# Reshaping a helical minibinder against a GspF domain

The target was a type II secretion system protein GspF domain-containing protein from Desulfuromonas sp., and the binder was a 68-residue minibinder.

Target sequence: MMTFHCKIGTSDGRVVEREFDAPDRQHLIVQLEEQGFHVFSVKRLFLAPFLRGAGGGKMGSRQFLAFNQEMVVLLRSGLPILQILDTIIERYESGRIRDVLREVREEIRAGGVLSEAFGRFPRHFPHLYIAALQAGERSGDLVVTLGRYIAYQKRVEAVRAKMRSAATYPILLS

Starting binder sequence: MSVEEELEILLKRIGKKYKNANKEQKAIIAKLVDEGLGALDDLKKGDPEAIERIRKVIEELEKVLAEN

Folding the sequences together gives this model.
Amino acid sequence: MMTFHCKIGTSDGRVVEREFDAPDRQHLIVQLEEQGFHVFSVKRLFLAPFLRGAGGGKMGSRQFLAFNQEMVVLLRSGLPILQILDTIIERYESGRIRDVLREVREEIRAGGVLSEAFGRFPRHFPHLYIAALQAGERSGDLVVTLGRYIAYQKRVEAVRAKMRSAATYPILLS
Amino acid sequence: MSVEEELEILLKRIGKKYKNANKEQKAIIAKLVDEGLGALDDLKKGDPEAIERIRKVIEELEKVLAEN
């Protein structure tokens, strides 16, 4: 799952710039065109993770969603949790979040519980997320629990996107 | 305010309580979080019973939040 910066035209004739998550560029373009948007440009955001890593080290909401989506994909494939973390860590450039994920991995390697390992870094992982992880560990089905959390994340992001679009809407009323 | 919006507010508040909870309280909160997130997902899928599950989870979350 990748993040793209898109310049799109709405059916009202406005041009907006938004970030979208998709498995690849072609899938995103098809999805946007099916929704009635005209796609002017699509750029993959490799630099946004690098810049945020250098500047503050905290994942943005879209990066955190992408992180969780990757976790679920790999969990469904049946990989052990340590191998999943290794795979995800390799996708990040050097920086704060990569170091945090390495610390989580080392805690789990030492026999720690997943929710407690993530819970050591509350600045990066919301307490609600940590509670959801604990539920998945107890039930034995992290795929279900994380899937529910991802659905919640998408709901919150959709509300934020609607509010941003509403703020730019009045330009064409006259 | 809709019941799903109310549940979302309570889920954010319970996350703060989870931070300082003891081991037994964390387990109770984790169960309620999973039930709440599940009920929201069921509502999105059109489950006719989802609204009643949301109201039940809200009631339980309010009880846990009121214990302090």
């Amino acid at each position: 799952m990748m993040t793209f910066h898109c310049k799109i035209g709405t059916s009202d004739g406005r041009v907006v710039e938004r970030e979208f998550d998709a498995p690849d560029r072609q899938h995103l373009i098809v999805q946007l065109e099916e929704q009635g948007f005209h796609v002017f440009s699509v750029k993959r955001l490799f630099l946004a993770p690098f810049l945020r890593g250098a500047g503050g080290g905290k994942m943005g909401s879209r990066q955190f969603l992408a992180f969780n989506q990757e976790m679920v994909v790999l969990l469904r494939s049946g990989l052990p949790i340590l191998q999943i973390l290794d795979t995800i860590i390799e996708r990040y450039e050097s920086g704060r979040i990569r170091d945090v994920l390495r610390e989580v991995r080392e805690e789990i390697r030492a026999g720690g519980v997943l929710s407690e390992a993530f819970g050591r870094f509350p600045r990066h992982f919301p307490h609600l997320y940590i509670a959801a992880l604990q539920a998945g560990e107890r039930s034995g089905d992290l795929v279900v629990t994380l899937g529910r959390y991802i659905a919640y994340q998408k709901r919150v992001e959709a509300v934020r996107a609607k509010m941003r679009s509403a703020a730019t809407y009045p330009i064409l009323l006259s | 305010m809709s019941v799903e919006e109310e549940l979302e507010i309570l889920l954010k508040r319970i996350g703060k309580k989870y931070k300082n909870a003891n081991k037994e309280q964390k387990a109770i909160i984790a169960k309620l979080v999973d039930e709440g997130l599940g009920a929201l997902d069921d509502l999105k899928k059109g489950d006719p019973e989802a609204i009643e599950r949301i109201r039940k989870v809200i009631e339980e979350l309010e009880k846990v939040l009121a214990e302090n």

The site was mostly helical. It offered a largely nonpolar patch around target L128, I130, A131 and A132, the rings of H127, Y149 and Y152, and a polar surround that included Q134, R148 and R155. The binder faced it with helices 1 and 2. Below, residues numbered above 100 belong to the target and all others to the binder.

Every structure and binding change here came from a model's predictions, and none was measured. Each design was built on and compared with the template, meaning the best design up to that point.

## 1. E4Y, K19R and K31A

In helix 1, E4 formed a salt bridge with target R155 and K19 lay against H127. K31, in helix 2, had no steady partner on the target.

Predicted binding was far weaker, and the starting design remained the template. The model could not place the variant with confidence, so its contacts are unknown. Tyrosine cannot form the salt bridge, but any of the mutations could have contributed.

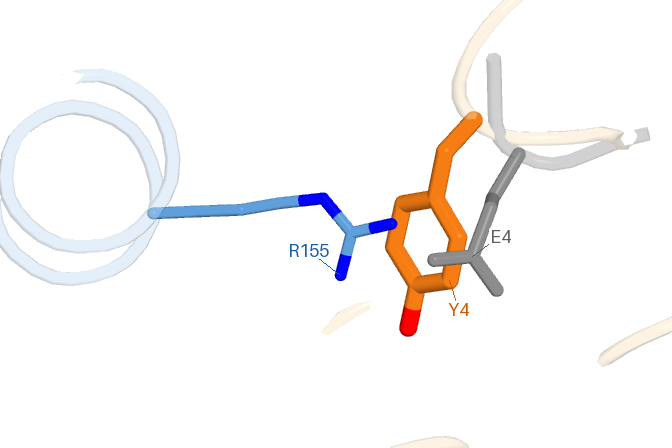
E4Y beside target R155, with the variant laid onto the template's pose; in close-ups the old side chain is gray, the new one orange and the target's residues blue. These views use one predicted model apiece and draw its polar contacts as dashes; the text counts only contacts that most of the models share.

## 2. L11I, A27E and L37I

L11 rested on target L128, A27 grazed Q134 and R138, and L37 nestled against R148, Y149 and Y152.

Computed binding fell sharply, again without a reliable pose, and the mutations were dropped. Isoleucine branches closer to the backbone than leucine and may have fitted poorly, though the added glutamate could also have been responsible.

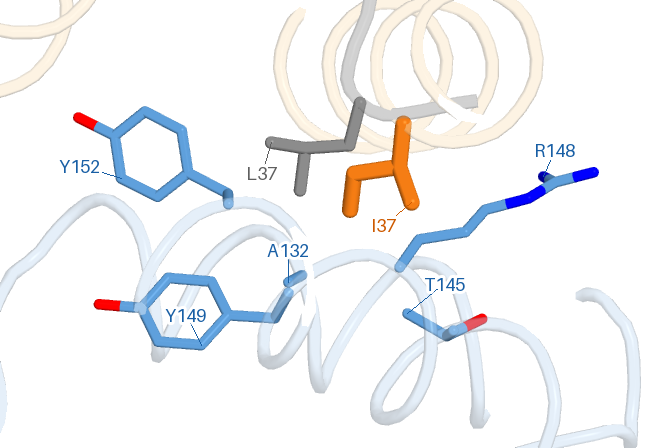
L37I among target A132, T145, R148, Y149 and Y152, with the variant laid onto the template's pose.

## 3. D34G

D34, in helix 2, touched target A135 and made a salt bridge with R148.

The variant was predicted to bind more tightly and became the template. G34 only brushed A135, but binder D41 now paired with R148, and a backbone hydrogen bond appeared between E8 and target Y152. Glycine usually destabilizes a helix, yet removing this side chain may have let the binder settle better while another aspartate took over the salt bridge.

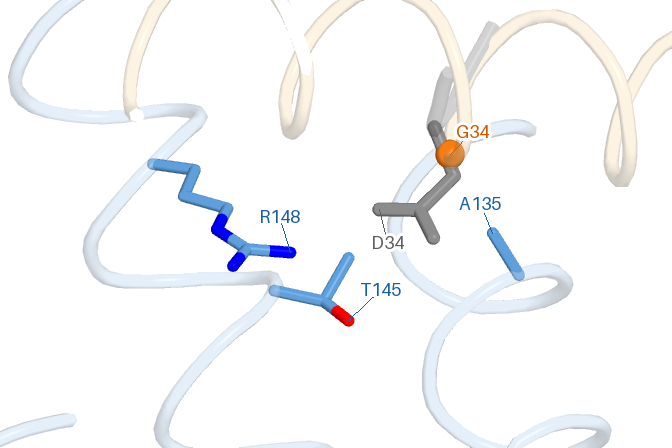
D34G with target A135, T145 and R148.

## 4. E4D, G38E and E52K

E4 lay along target R155 as well as pairing with its charge. G38 was just within reach of R148, and E52, in helix 3, made no lasting target contact.

Predicted binding was weaker, so the template stood. D4 kept the salt bridge but lost the packing, E38 pressed against R148, and K52 stayed clear. The shorter acid or crowding near R148 may have been the cost.

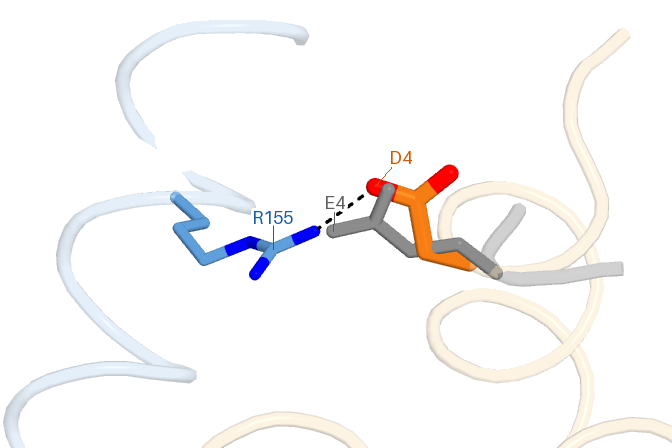
E4D beside target R155.

## 5. Y18N

Y18, in helix 1, covered target I130 and A131 and hydrogen-bonded to Q134.

This mutation was expected to hurt greatly and was not kept. N18 still bonded to Q134 but no longer covered the nonpolar pair. Elsewhere, E4 lost R155 and L37 lost R148. The hydrogen bond alone was evidently insufficient, suggesting that the ring helped seat the whole binder.

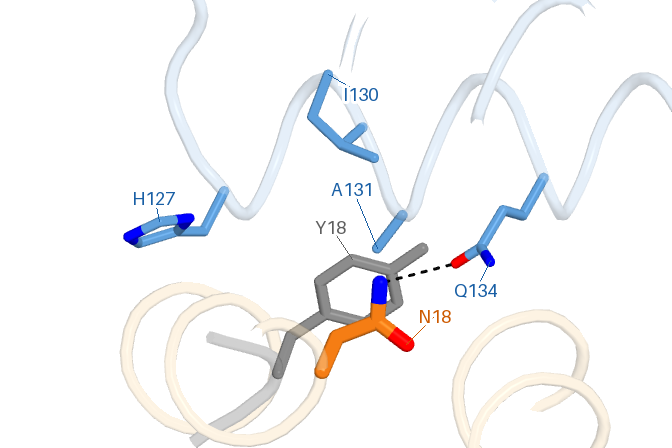
Y18N with target H127, I130, A131 and Q134.

## 6. Y18H, A30R and L40R

Alongside Y18 on its I130 and A131 patch, A30 sat against target Q134, while L40 skimmed Y152.

Computed binding went down steeply, leaving the template unchanged, and no trustworthy pose emerged. Histidine is smaller and more polar than tyrosine, and the new arginines brought bulk and positive charge toward an arginine-rich site. Either could explain the loss.

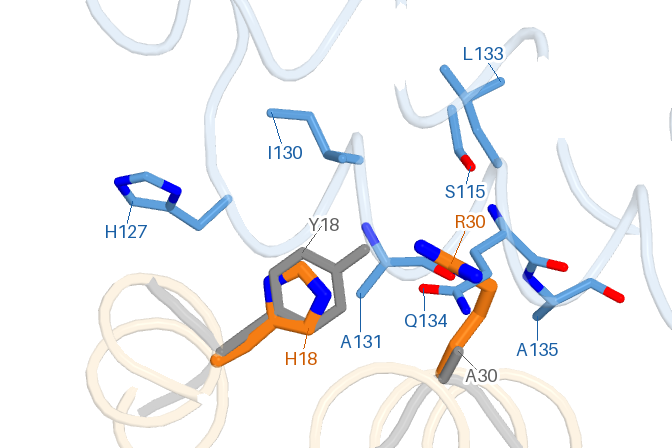
Y18H and A30R near target S115, H127, I130, A131, L133, Q134 and A135, with the variant laid onto the template's pose.

## 7. E8L, K19Y and E52K

E8 lay against target Y152 and R155, with a backbone hydrogen bond to the former and a salt bridge to the latter. K19 touched H127, and E52 was away from the interface.

Predicted binding was stronger, and all three mutations entered the template. L8 gave up the salt bridge but kept the other contacts and reached V156. Y19 spanned H127 and the loop residue P122, while K52 found no partner. Broader nonpolar contact plausibly outweighed both the lost charge pair and a new approach of binder K12 to the like-charged R160, though no single mutation can take the credit.

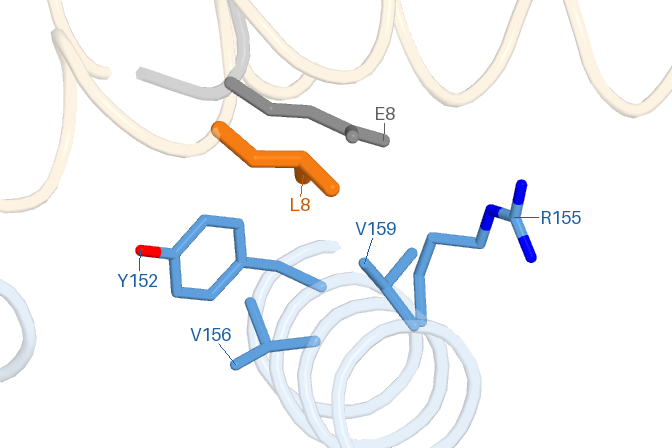
E8L with target Y152, R155, V156 and V159.

## 8. Y19K, A27I and V33I

Y19 leaned on target P122 and H127, and A27 lightly touched Q134 and R138. V33, in helix 2, fitted against L128, A131 and A132.

The design was predicted to bind more weakly and was set aside. K19 lost P122, and I33 retained only L128. I27 gained R138 and binder A30 gained A135, but these additions apparently did not make up for the losses.

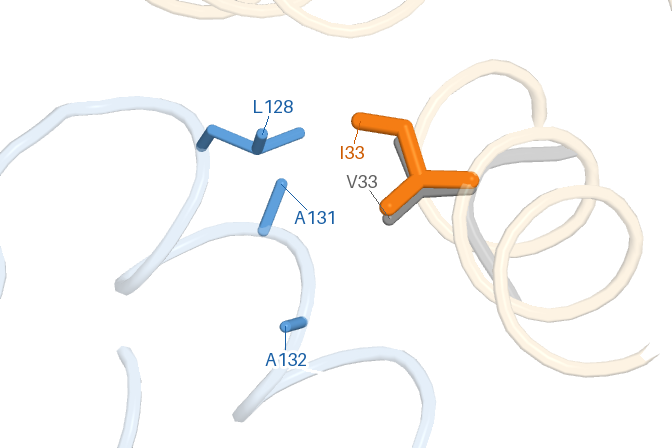
V33I with target L128, A131 and A132.

## 9. L11K

In this template, L11 in helix 1 bridged target L128 and Y152.

Computed binding dropped heavily, so leucine stayed. K11 touched L128 but not Y152, which binder L40 now met. L8 also lost its backbone hydrogen bond and its contact with R155. A charge in this nonpolar spot probably pushed helix 1 out of position.

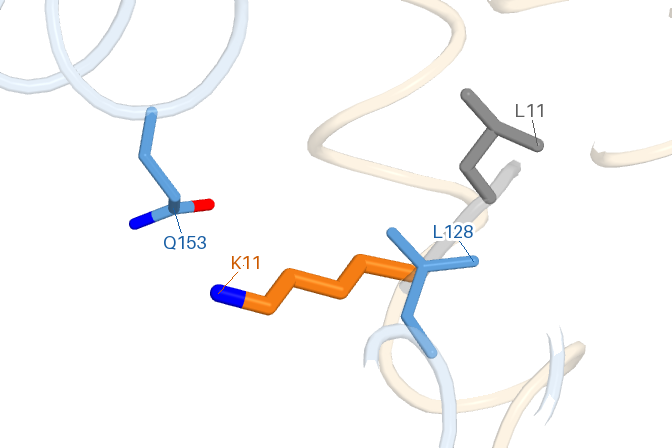
L11K with target L128 and Q153, with the old binder laid onto the new pose.

## 10. V33I

This design changed only V33, the valine seated on target L128, A131 and A132.

Predicted binding was weaker, and valine was retained. As in design 8, isoleucine kept L128 but lost both alanines. One extra carbon seemed too much for this snug space, so V33I could account for at least part of that earlier decline.

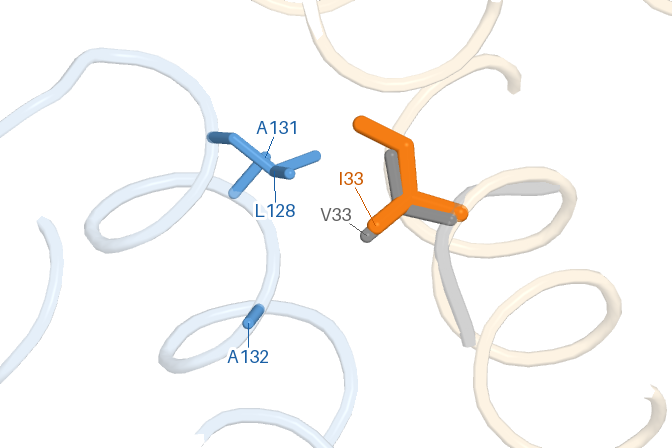
V33I, as a single mutation, with target L128, A131 and A132.

## 11. L11M

Methionine replaced the leucine that lay between target L128 and Y152.

Computed binding was essentially unchanged, and the template kept L11. M11 preserved both contacts. Like lysine it is long and flexible, but it is uncharged, which suggests that nonpolar character and reach mattered more than leucine's exact shape.

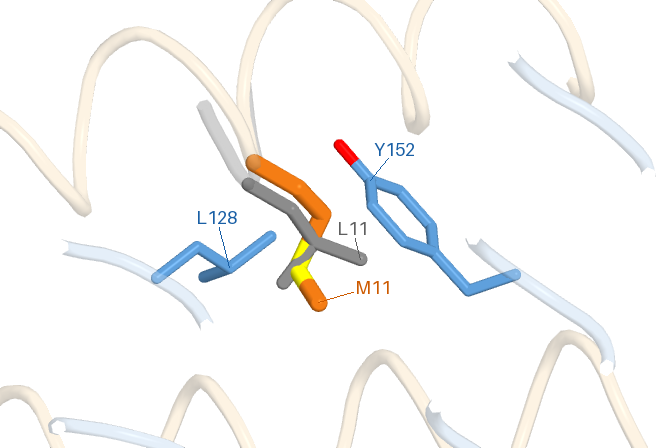
L11M with target L128 and Y152.

## 12. L11V, K16E and D41T

L11 contacted target L128 and Y152, K16 grazed H127, and D41 lay against R148 in a salt bridge.

The combination was expected to hurt badly and was discarded. V11 fell short of Y152, T41 lost the salt bridge and hardly met R148, and E16 remained marginal. L8 lost V156 and its backbone hydrogen bond. Shortening residue 11 and neutralizing residue 41 may have loosened both helices at once.

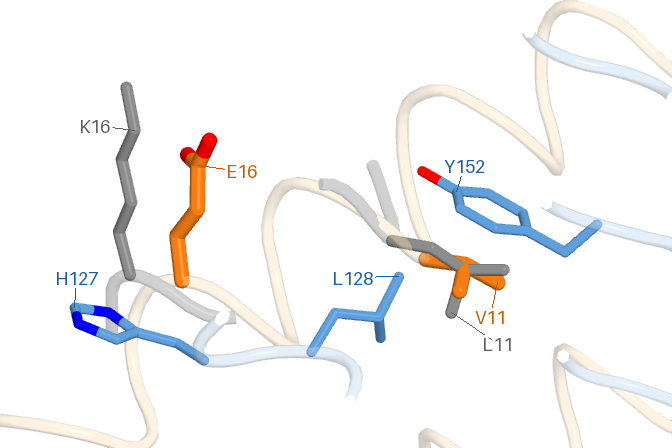
L11V and K16E with target H127, L128 and Y152.

## 13. E5K

E5, near the start of helix 1, made only glancing contact with target V159.

Predicted binding stayed about level, and the mutation was not adopted. K5 lay more fully against V159, but neither this nor the charge reversal made a clear difference, probably because the position was peripheral.

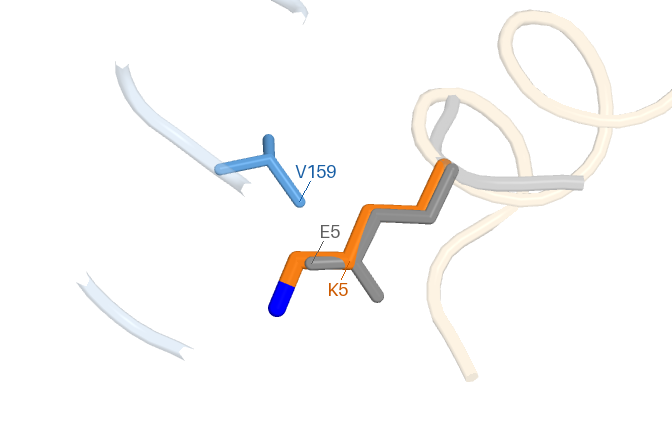
E5K beside target V159.

## 14. L8I, Y18I and V33A

L8 touched target Y152, R155 and V156. Y18 engaged I130, A131 and Q134, and V33 sat on L128, A131 and A132.

The variant was predicted to bind far more weakly, and the template held. I8 lost V156 and the backbone hydrogen bond, I18 traded I130 and Q134 for H127, and A33 scarcely reached the target. L37 also lost R148. All three replacements were nonpolar, so the likely problem was size and shape.

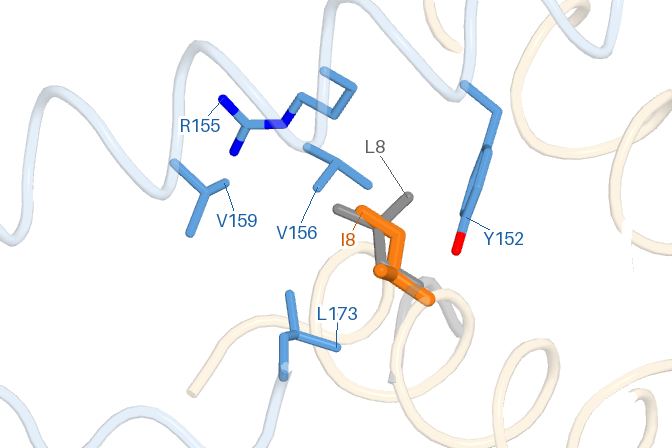
L8I with target Y152, R155, V156, V159 and L173.

## 15. G15T, Y18F and G38E

G15, in helix 1, lay just within reach of target H127 and L128, as G38 did of R148. The Y18 side chain hydrogen-bonded to Q134.

Computed binding went far down, and none of the mutations was kept. F18 preserved the ring's packing without the hydrogen bond. T15 and E38 pressed on the residues the glycines had skirted, while L8 lost its backbone hydrogen bond and L37 lost R148. The added side chains may have propped the helices away, but their effect cannot be separated from that of the missing hydroxyl.

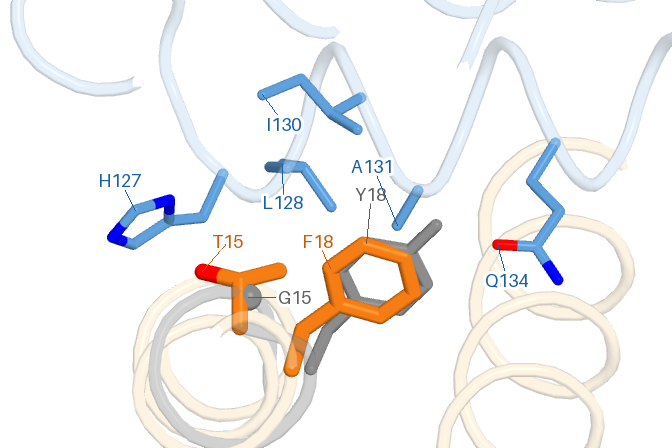
Y18F and G15T with target H127, L128, I130, A131 and Q134.

## 16. Y18Q, A30P and D41L

Y18 and A30 both met target Q134, with Y18 also covering I130 and A131. D41 paired with R148.

Predicted binding was much weaker, so the template was unchanged. Q18 made only faint contacts, P30 spread across Q134, A135 and R138, and L41 touched R148 without a salt bridge. Y19 gained a hydrogen bond to H127 but left P122, and L8 lost its backbone hydrogen bond. The missing ring, the lost acid and a proline within a helix were all plausible causes.

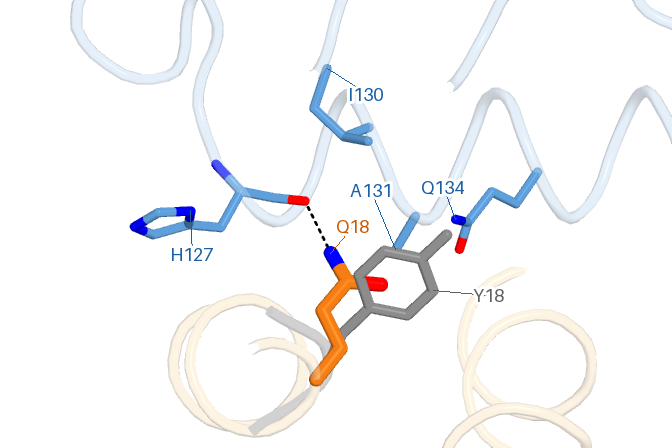
Y18Q with target H127, I130, A131 and Q134, with the old binder laid onto the new pose.

## 17. Y19W

Y19, in helix 1, rested against target P122 and H127.

Computed binding was about the same, and tyrosine stayed. W19 kept both contacts and extended to G119. There seemed to be room for a larger ring, but little to gain from it.

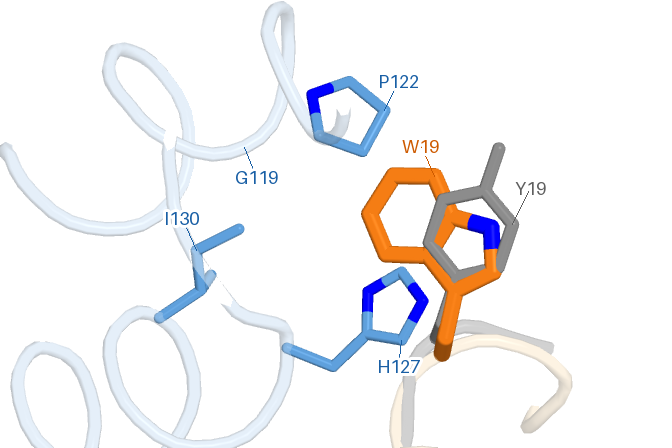
Y19W with target G119, P122, H127 and I130.

## The best design and what the target wants

The best design was design 7, which carried E8L, K19Y, D34G and E52K. It was predicted to bind far more tightly than the starting design, with a confidently modelled interface.

Final binder sequence: MSVEEELLILLKRIGKKYYNANKEQKAIIAKLVGEGLGALDDLKKGDPEAIKRIRKVIEELEKVLAEN

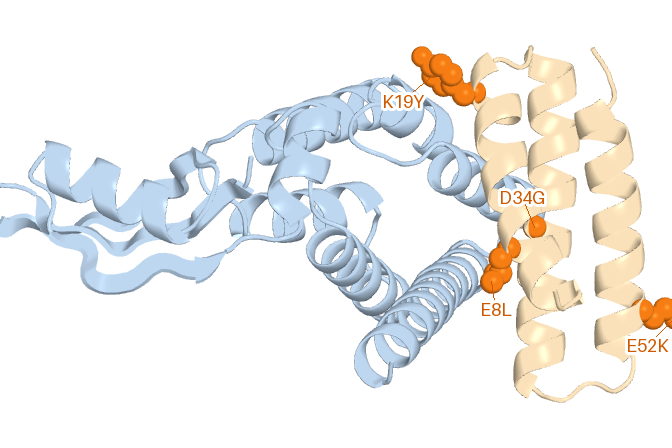
The final complex, with the target in pale blue, the binder in pale orange and the side chains that differ from the start as orange spheres.

The predictions favored a closely fitted nonpolar core. Binder position 11 needed an uncharged side chain long enough to span target L128 and Y152, either leucine or methionine. Position 18 did best with tyrosine, covering I130 and A131 while bonding to Q134. Valine suited position 33, and glycine beat aspartate at 34. L37 remained against R148, Y149 and Y152, although it was never varied alone.

Around that core, the favored design had leucine at 8 reaching V156, an aromatic ring at 19 over P122 and H127, and acids at 4 and 41 paired with R155 and R148. These preferences rest mainly on combined mutations. Binder K12 and K45 remained near the like-charged R160 and R148, and changing them was not tested.

The predictions argued most directly against lysine at 11, asparagine at 18 and isoleucine at 33. More tentatively, they disfavored beta-branched residues at 8 and 11 and added bulk at 15, 30 and 38. Extra contact at the edges did little, so the favored approach was to preserve the close fit of both helices.